# Side-chain swaps in a nanobody against a putative pre-16S rRNA nuclease

The target is a putative pre-16S rRNA nuclease from the Parcubacteria group: MVEVDILGMRYLGVDYGTRRMGIAVSDDGGRIAFPKGVVSAHTDLARLREILRIIKRERIGTVILGIPLDTAGRERDTARRVRAFRVALEKQISIPIVFENEILTTRLAESDSHSRTKIDAAAAAIILQSYLDTRARSAE

The starting nanobody, numbered sequentially along its chain, is: DVQLQESGGGLVQAGGSLRLSCAASGSINGFFLMGWWRQAPGKEREFVARIFLGSNTFLADSVKGRFTISIDSAENTLALQMNRLKPEDTAVYYCFAIDAGSYWGQGTQVTVSS

In silico complex, binder last:
């Protein structure tokens, strides 16, 4: 009973980072990705706890986890951390976790008017919105 | 500080058309997503349409084929063209825009009489 009602239509977008994670949450219909800010967490356990708290609070039914495009060295280490985080989260929830390739984050990082917190939150929202757009097209 | 202002609402007979505009105080090219929500009396706010990265549009099923969303960069406005209006389209229409935050206009009334 609880599973059906609690696992509603909302989607969570996460721009994973070892110090900060950008957070975005969809509307109830899964149409618009709203930036929700940044979570500061410095350990794997703390990052996991924060995401679990958000999942319950926002009634999340699907997690969209950004994964960086392949580049030299550092991008591969980041992707490994994201995959490890997914494995840890998967042990704690039964809702789907989907990877979405990061896009447009370079354009946001080049904007000189945005703070680091704004950049992280915007990136999470763009990751989530890109997923929602693809999902909407597939339903046609 | 972002300000959004809607215009173009009003009274129209069923089957008619209206064009809503939303003016932004800053450049609209700075938003990665803009769109429209509406709220009818006694009902929850309802998604209408949005445009992502200036070109990727999505419209609610209830308005597909009748409404078109677009950006006019020269006028720095977001537009919603509403055709073949029905009484069920009667609502206050709100513009919204998203960058690292989310912003809403004050709304414009659309009334469709039968």
């Amino acid at each position: 009973m609880v599973e059906v009602d609690i696992l509603g239509m909302r989607y969570l977008g996460v721009d994973y980072g070892t110090r900060r994670m950008g957070i975005a949450v969809s509307d109830d219909g899964g149409r618009i990705a709203f930036p929700k800010g940044v979570v500061s967490a410095h350990t794997d356990l703390a990052r996991l706890r924060e995401i679990l708290r958000i999942i319950k609070r926002e009634r999340i039914g699907t997690v969209i986890l950004g994964i960086p495009l392949d580049t030299a060295g550092r991008e591969r280490d980041t992707a490994r951390r994201v995959r490890a985080f997914r494995v840890a989260l998967e042990k704690q929830i039964s809702i789907p976790i989907v990877f979405e390739n990061e896009i447009l984050t370079t354009r946001l990082a080049e904007s000189d008017s945005h703070s680091r917190t704004k950049i992280d939150a915007a990136a999470a929202a763009i990751i989530l919105q890109s997923y929602l757009d693809t999902r909407a097209r597939s339903a046609e | 500080d972002v300000q959004l202002q809607e215009s173009g609402g009003g009274l129209v007979q069923a089957g008619g058309s209206l064009r809503l505009s939303c003016a932004a105080s800053g450049s609209i090219n700075g938003f990665f997503l803009m769109g429209w929500w509406r709220q009818a009396p006694g009902k929850e706010r309802e998604f209408v349409a949005r445009i992502f990265l200036g070109s990727n549009t999505f419209l609610a099923d209830s308005v597909k084929g009748r409404f078109t969303i677009s950006i006019d960069s020269a006028e720095n406005t977001l537009a919603l063209q509403m055709n073949r209006l029905k009484p069920e389209d009667t609502a206050v229409y709100y513009c919204f825009a998203i960058d690292a935050g989310s912003y809403w206009g004050q709304g414009t009334q659309v009334t469709v009489s039968s």

All structures and outcomes here are computed rather than measured, and real binding may differ.

1. If L33→F/F58→D/S102→D were adopted in the binder, would the variant be worth keeping? No, predicted binding declines sharply. L33 in CDR1 lies against target I32 and Q129, F58 in CDR2 lies against target R31 and A136, and S102 in CDR3 only grazes target F34. The variant cannot be placed reliably on the target. Extra bulk at 33 or the loss of the ring at 58 could be responsible, as could the added negative charge, but the three swaps cannot be separated.

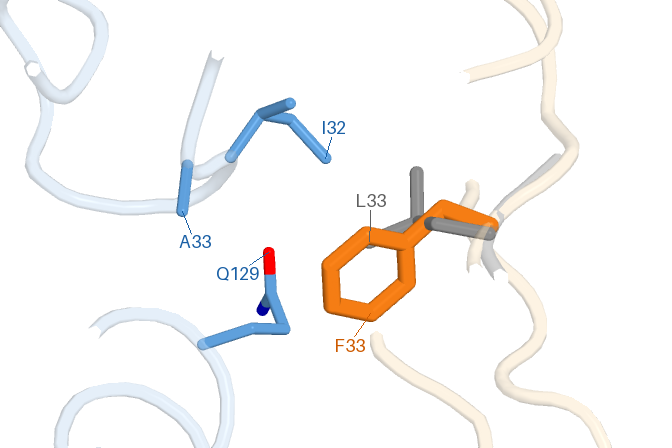
L33→F near target I32, A33 and Q129, overlaid on the earlier pose, with the old side chain gray, the new one orange and target residues blue. Only one of the repeated predictions is pictured each time, with dashes for its possible hydrogen bonds; a bond that most other predictions lack is treated as absent in the text.

2. Is F52→M, in CDR2, harmful or helpful to the complex? Very harmful, the prediction says. The F52 ring rests on Q129, S130 and D133 along a target helix, and with methionine no dependable binding arrangement emerges. Both side chains are hydrophobic, so the site probably needs the broad, rigid face of a ring.

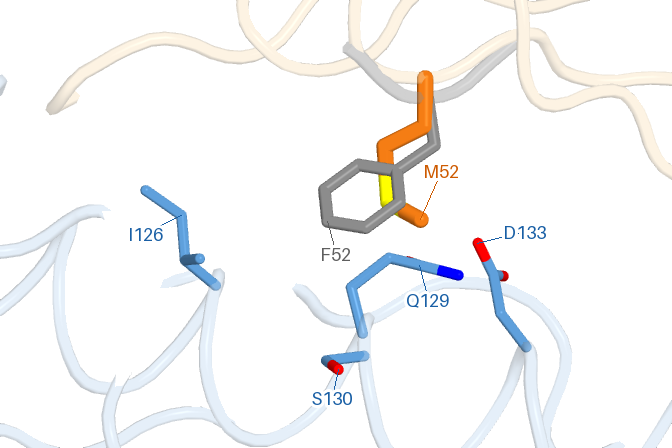
F52→M overlaid on the earlier pose, beside target I126, Q129, S130 and D133.

3. What happens to affinity when G30→F is introduced into CDR1? Predicted affinity holds about steady. Neither the glycine nor the phenylalanine keeps a consistent contact with the target, so the added hydrophobic surface seems to have nothing to bury itself against. The starting design remains the running best.

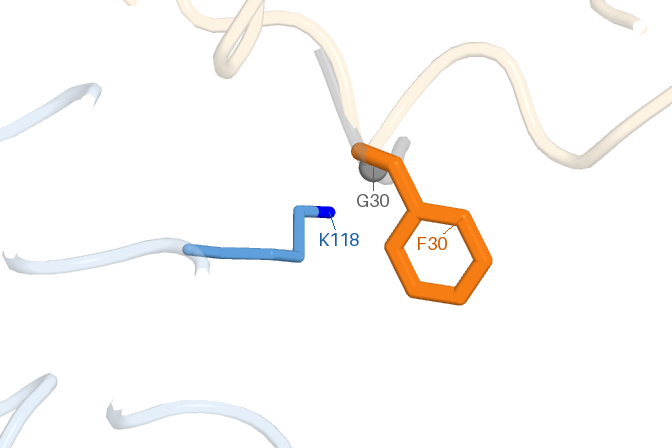
G30→F, shown with target K118.

4. Would F32→G, also in CDR1, be worth adopting? No, modelled binding declines steeply. F32 covers target A122, A125 and I126, a nonpolar helical patch whose small alanines leave room for a ring. Glycine removes the whole side chain and may loosen the loop, and the position of the binder becomes uncertain. F32 appears to be an anchor.

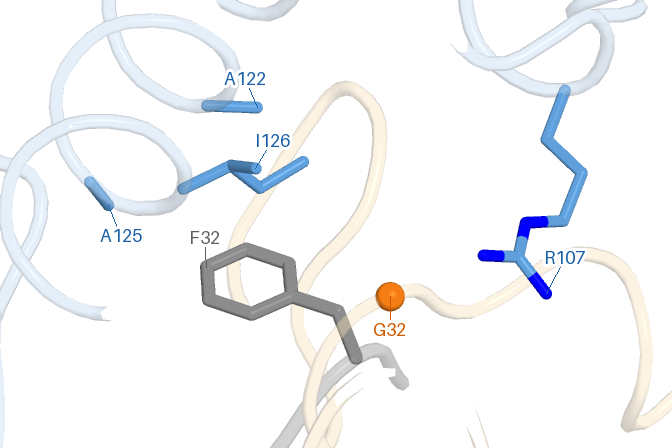
F32→G among target R107, A122, A125 and I126.

5. Does I98→L, in CDR3, harm or help the complex? Neither; it is predicted to be roughly neutral. Leucine sits on the target's strand residues F34 and P35 just as isoleucine does, as suits a side chain of equal size and similar character.

   Elsewhere, binder W37 gains contact with target I32, binder R50 hydrogen-bonds to the backbone of target R31, and binder D99 hydrogen-bonds to target H114. Binder F32 loses target A122, however, and R50 comes off target I32. These shifts apparently cancel, and I98 stays.

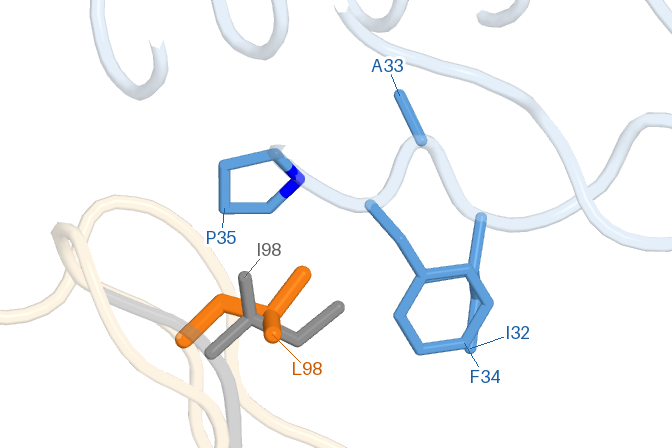
I98→L beside target I32, A33, F34 and P35.

6. How does affinity respond to M34→S in CDR1? Predicted affinity rises. Neither residue makes a lasting contact with the target, so the contacts do not explain the gain. A smaller side chain might let the loop settle differently, though that is conjecture. S34 is carried forward in the running best.

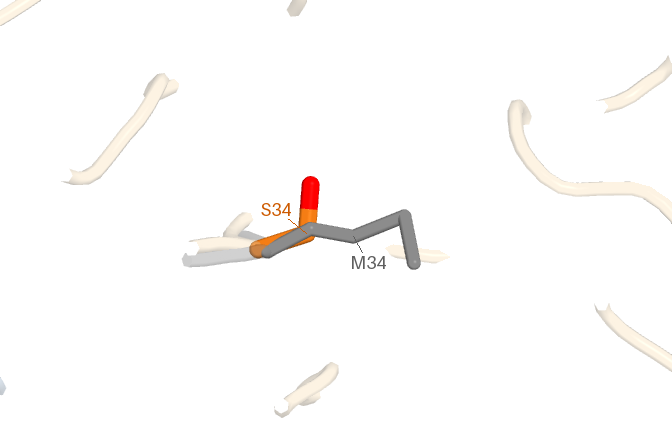
M34→S, with no target residue close enough to be drawn.

7. If I98→F were adopted, would it be worth keeping? No, computed binding is far weaker. The fit of isoleucine against target F34 and P35 gives way to a complex that cannot be modelled with confidence. Since leucine is tolerated here, the likely trouble is that a ring is too large or too rigid for the space.

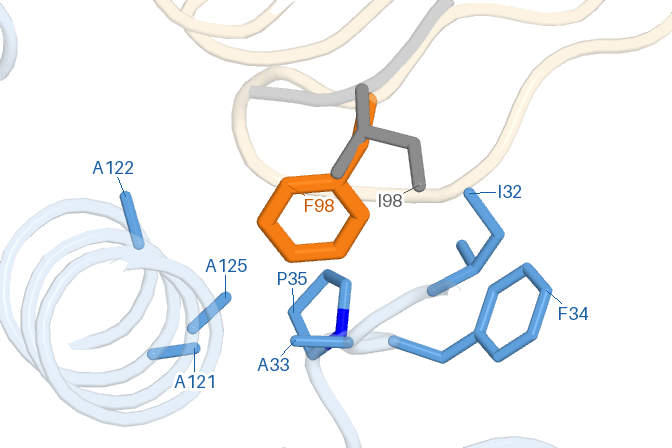
I98→F overlaid on the earlier pose, near target residues including F34, P35, A121 and A125.

8. Is F58→Y/I98→F/S102→Q harmful or helpful? It is expected to be severely harmful. In the running best, F58 meets target R31 and A136, I98 meets target F34 and P35, and S102 brushes that same pair. The variant finds no convincing placement. I98→F does comparable damage alone, so it could account for the result, and the other two swaps evidently do not rescue it.

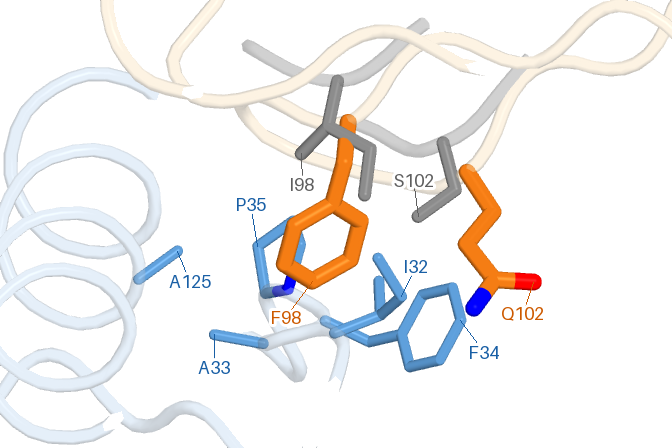
I98→F/S102→Q overlaid on the earlier pose, with target I32, A33, F34, P35 and A125.

9. What happens to affinity when G30→F is introduced now that the binder carries S34? Predicted affinity falls a long way. G30 still has no regular target partner, yet the variant loses its well-defined binding mode, which the contacts do not explain. The same swap is neutral alongside M34, so the two CDR1 positions may be coupled through the shape of the loop. A swap tolerated in one background need not be tolerated in another.

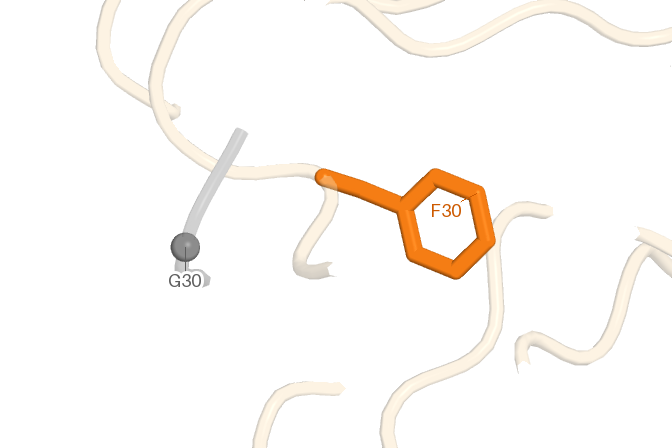
G30→F overlaid on the earlier pose, with no target residue within drawing range.

10. Would L33→N/N56→S/D99→S be worth keeping? No, binding is predicted to decline greatly, and the modelled complex is unreliable. L33 had rested on target I32 and Q129. N56 in CDR2 had only skimmed target D133 and R137, and D99 in CDR3 had lightly touched target P35, H114 and A122. A polar amide in place of leucine is a plausible cost, but no swap is isolated.

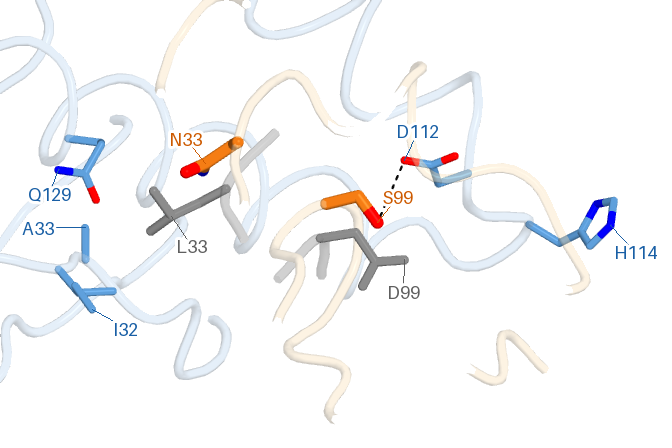
L33→N/D99→S near target I32, A33, D112, H114 and Q129.

11. Is F58→Y, by itself, harmful or helpful? Neither; the computed effect is about neutral. Tyrosine keeps the ring against target R31 and A136, and its hydroxyl picks up no new hydrogen bond. This strengthens the case against I98→F in variant 8. The running best retains F58.

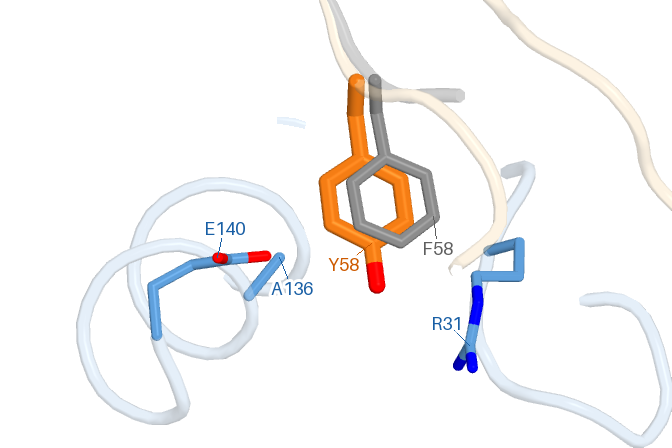
F58→Y beside target R31, A136 and E140.

12. What happens to affinity with I98→N? It falls in the prediction, though less than with phenylalanine. Asparagine forms a hydrogen bond to the backbone of target A33 but gives up the packing on target F34 and P35. A polar group pays a price for shedding water, and the new bond apparently cannot repay both that cost and the lost hydrophobic contact.

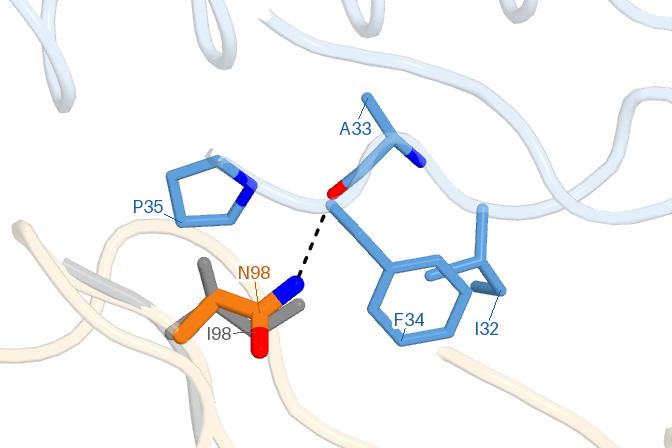
I98→N beside target I32, A33, F34 and P35.

13. If G30→S/N56→S/F58→L were adopted, would the variant be worth keeping? Yes, predicted binding improves. Where N56 only skimmed target D133 and R137, S56 hydrogen-bonds to both, as a hydroxyl can by donating to a carboxylate and accepting from an arginine. L58 keeps target R31 but loses A136, and S30, like glycine, has no stable target contact.

    The new bonds are an attractive explanation, but the credit belongs to the set, and N56→S also appears in the much weaker variant 10. All three swaps join the running best.

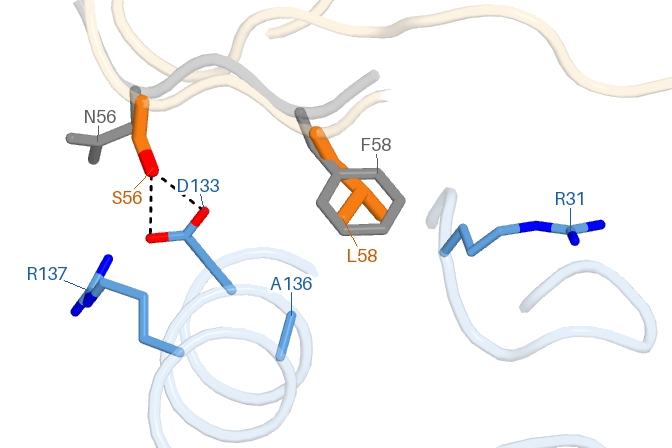
F58→L/N56→S with target R31, D133, A136 and R137.

14. Does F52→T/S56→T/I98→Y harm or help the complex? It does major harm in the model, leaving no trustworthy arrangement. The variant removes the ring that covers target Q129, S130 and D133, and adds a methyl group beside the hydroxyl that bonds to target D133 and R137. It also puts a ring at the position facing target F34 and P35. The swaps at 52 and 98 resemble earlier costly ones, so threonine at 56 cannot be judged.

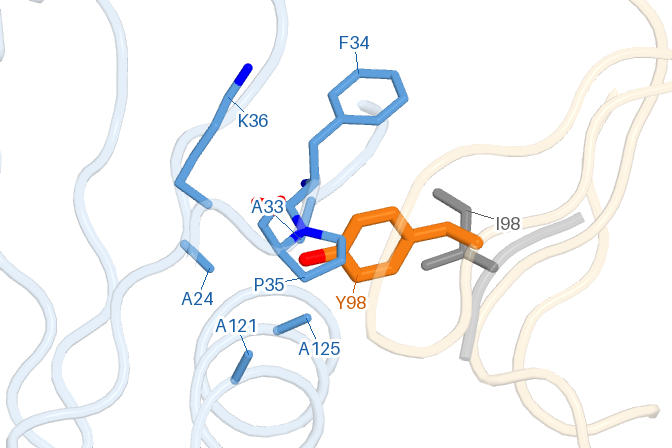
I98→Y overlaid on the earlier pose, near target residues including A33, F34, P35 and K36.

15. What happens to affinity when L33→V/F52→L/S102→G is introduced? Predicted affinity drops steeply, and the binder has no clear seat on the target. The swaps shorten the side chain on target I32 and Q129, replace the ring on target Q129, S130 and D133, and remove a faint contact with target F34 and P35. Given the methionine result, losing the F52 ring is the leading suspect, though it is not isolated here.

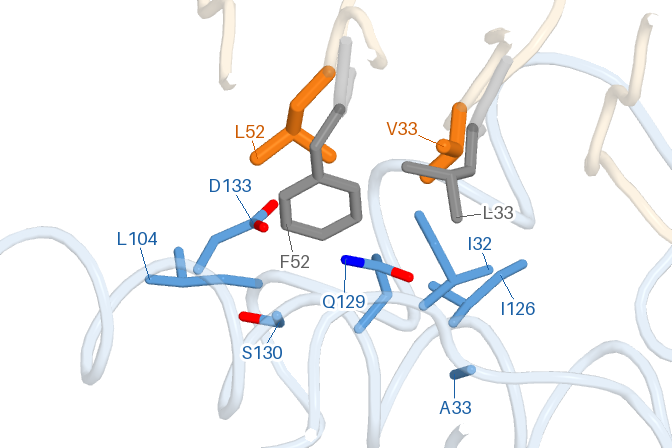
F52→L/L33→V near target residues including I32, L104, Q129, S130 and D133.

16. Would L33→W/F96→Y/D99→L be worth adopting? No, expected binding is much poorer, with no credible model of the complex. L33 and the CDR3 residue F96 both press on target I32, so enlarging both may crowd it. Leucine at 99 also removes a charge from a position that only grazes target P35 and A122. Any of the three could contribute.

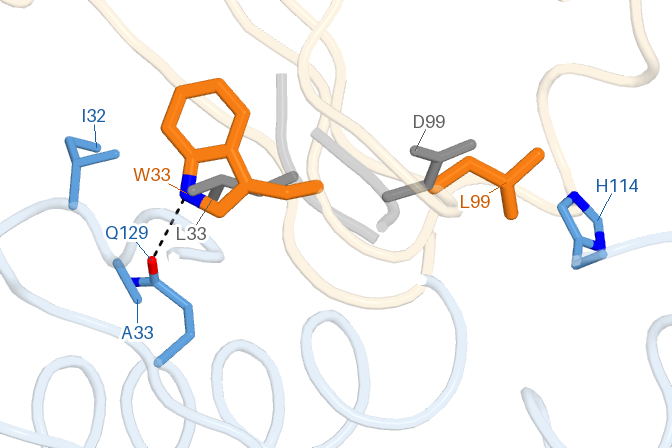
L33→W/D99→L with target I32, A33, H114 and Q129.

17. Is L33→V, by itself, harmful or helpful? Helpful, according to the prediction. Valine keeps target Q129 and lets go of target I32. Meanwhile the neighbouring binder F32 loses target A125 but gains H114, I119 and A122, suggesting that the shorter side chain lets this ring settle more fully against the target. The loss in variant 15 therefore probably comes from the accompanying swaps. V33 enters the running best.

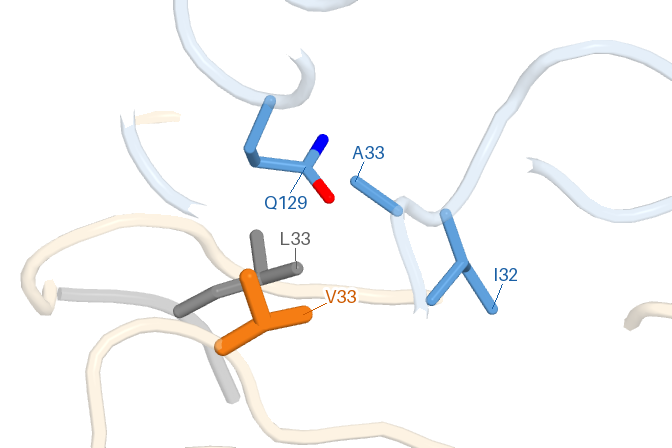
L33→V beside target I32, A33 and Q129.

18. What happens to affinity when S56→P is introduced? Computed affinity falls sharply. Proline touches target R137 but has no hydroxyl, and the hydrogen bonds to target D133 and R137 disappear. Its constrained backbone may also reshape CDR2.

    Farther away, binder F32 slips from target H114 and I119 back toward A125, and binder A100 replaces D99 against target K118. The damage thus seems to spread across the interface, and S56 stays.

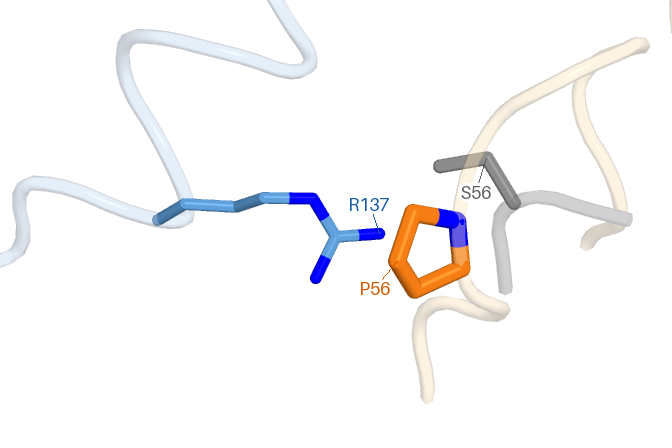
S56→P beside target R137, with the old binder laid onto the new pose.

The best design overall is variant 17, which carries G30→S/L33→V/M34→S/N56→S/F58→L and is predicted to bind far better than the starting nanobody: DVQLQESGGGLVQAGGSLRLSCAASGSINSFFVSGWWRQAPGKEREFVARIFLGSSTLLADSVKGRFTISIDSAENTLALQMNRLKPEDTAVYYCFAIDAGSYWGQGTQVTVSS

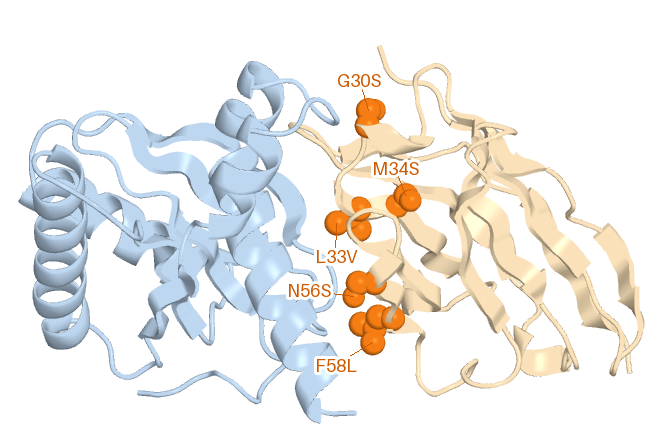
The whole final complex, with the target pale blue, the binder pale orange and side chains that differ from the start as orange spheres.

For this target, the predictions favor a binder that keeps two phenylalanines against the helices: F32 on target H114, K118, I119, A122 and I126, and F52 on target L104, Q129, S130 and D133. They also favor a medium-sized aliphatic residue, isoleucine or leucine, at binder position 98, facing target F34 and P35. Valine is preferred to leucine at 33, against target Q129, and serine to methionine at 34, away from the target. Serine suits 56, where it bonds to target D133 and R137, while position 58 accommodates phenylalanine, tyrosine or leucine against target R31.

Other modelled contacts look worth preserving, although none is tested alone. Binder W37, F47, R50 and F96 surround target I32, and binder L53 lies on target L104 and L108. Salt bridges join binder R50 to target D133 and binder D99 to target K118.

The predictions argue against removing the ring at 32 or 52, placing a ring or a polar amide at 98, putting proline at 56, and combining phenylalanine at 30 with serine at 34. Larger or polar residues at 33 appear only in poorly performing combinations, so the evidence against them is weaker.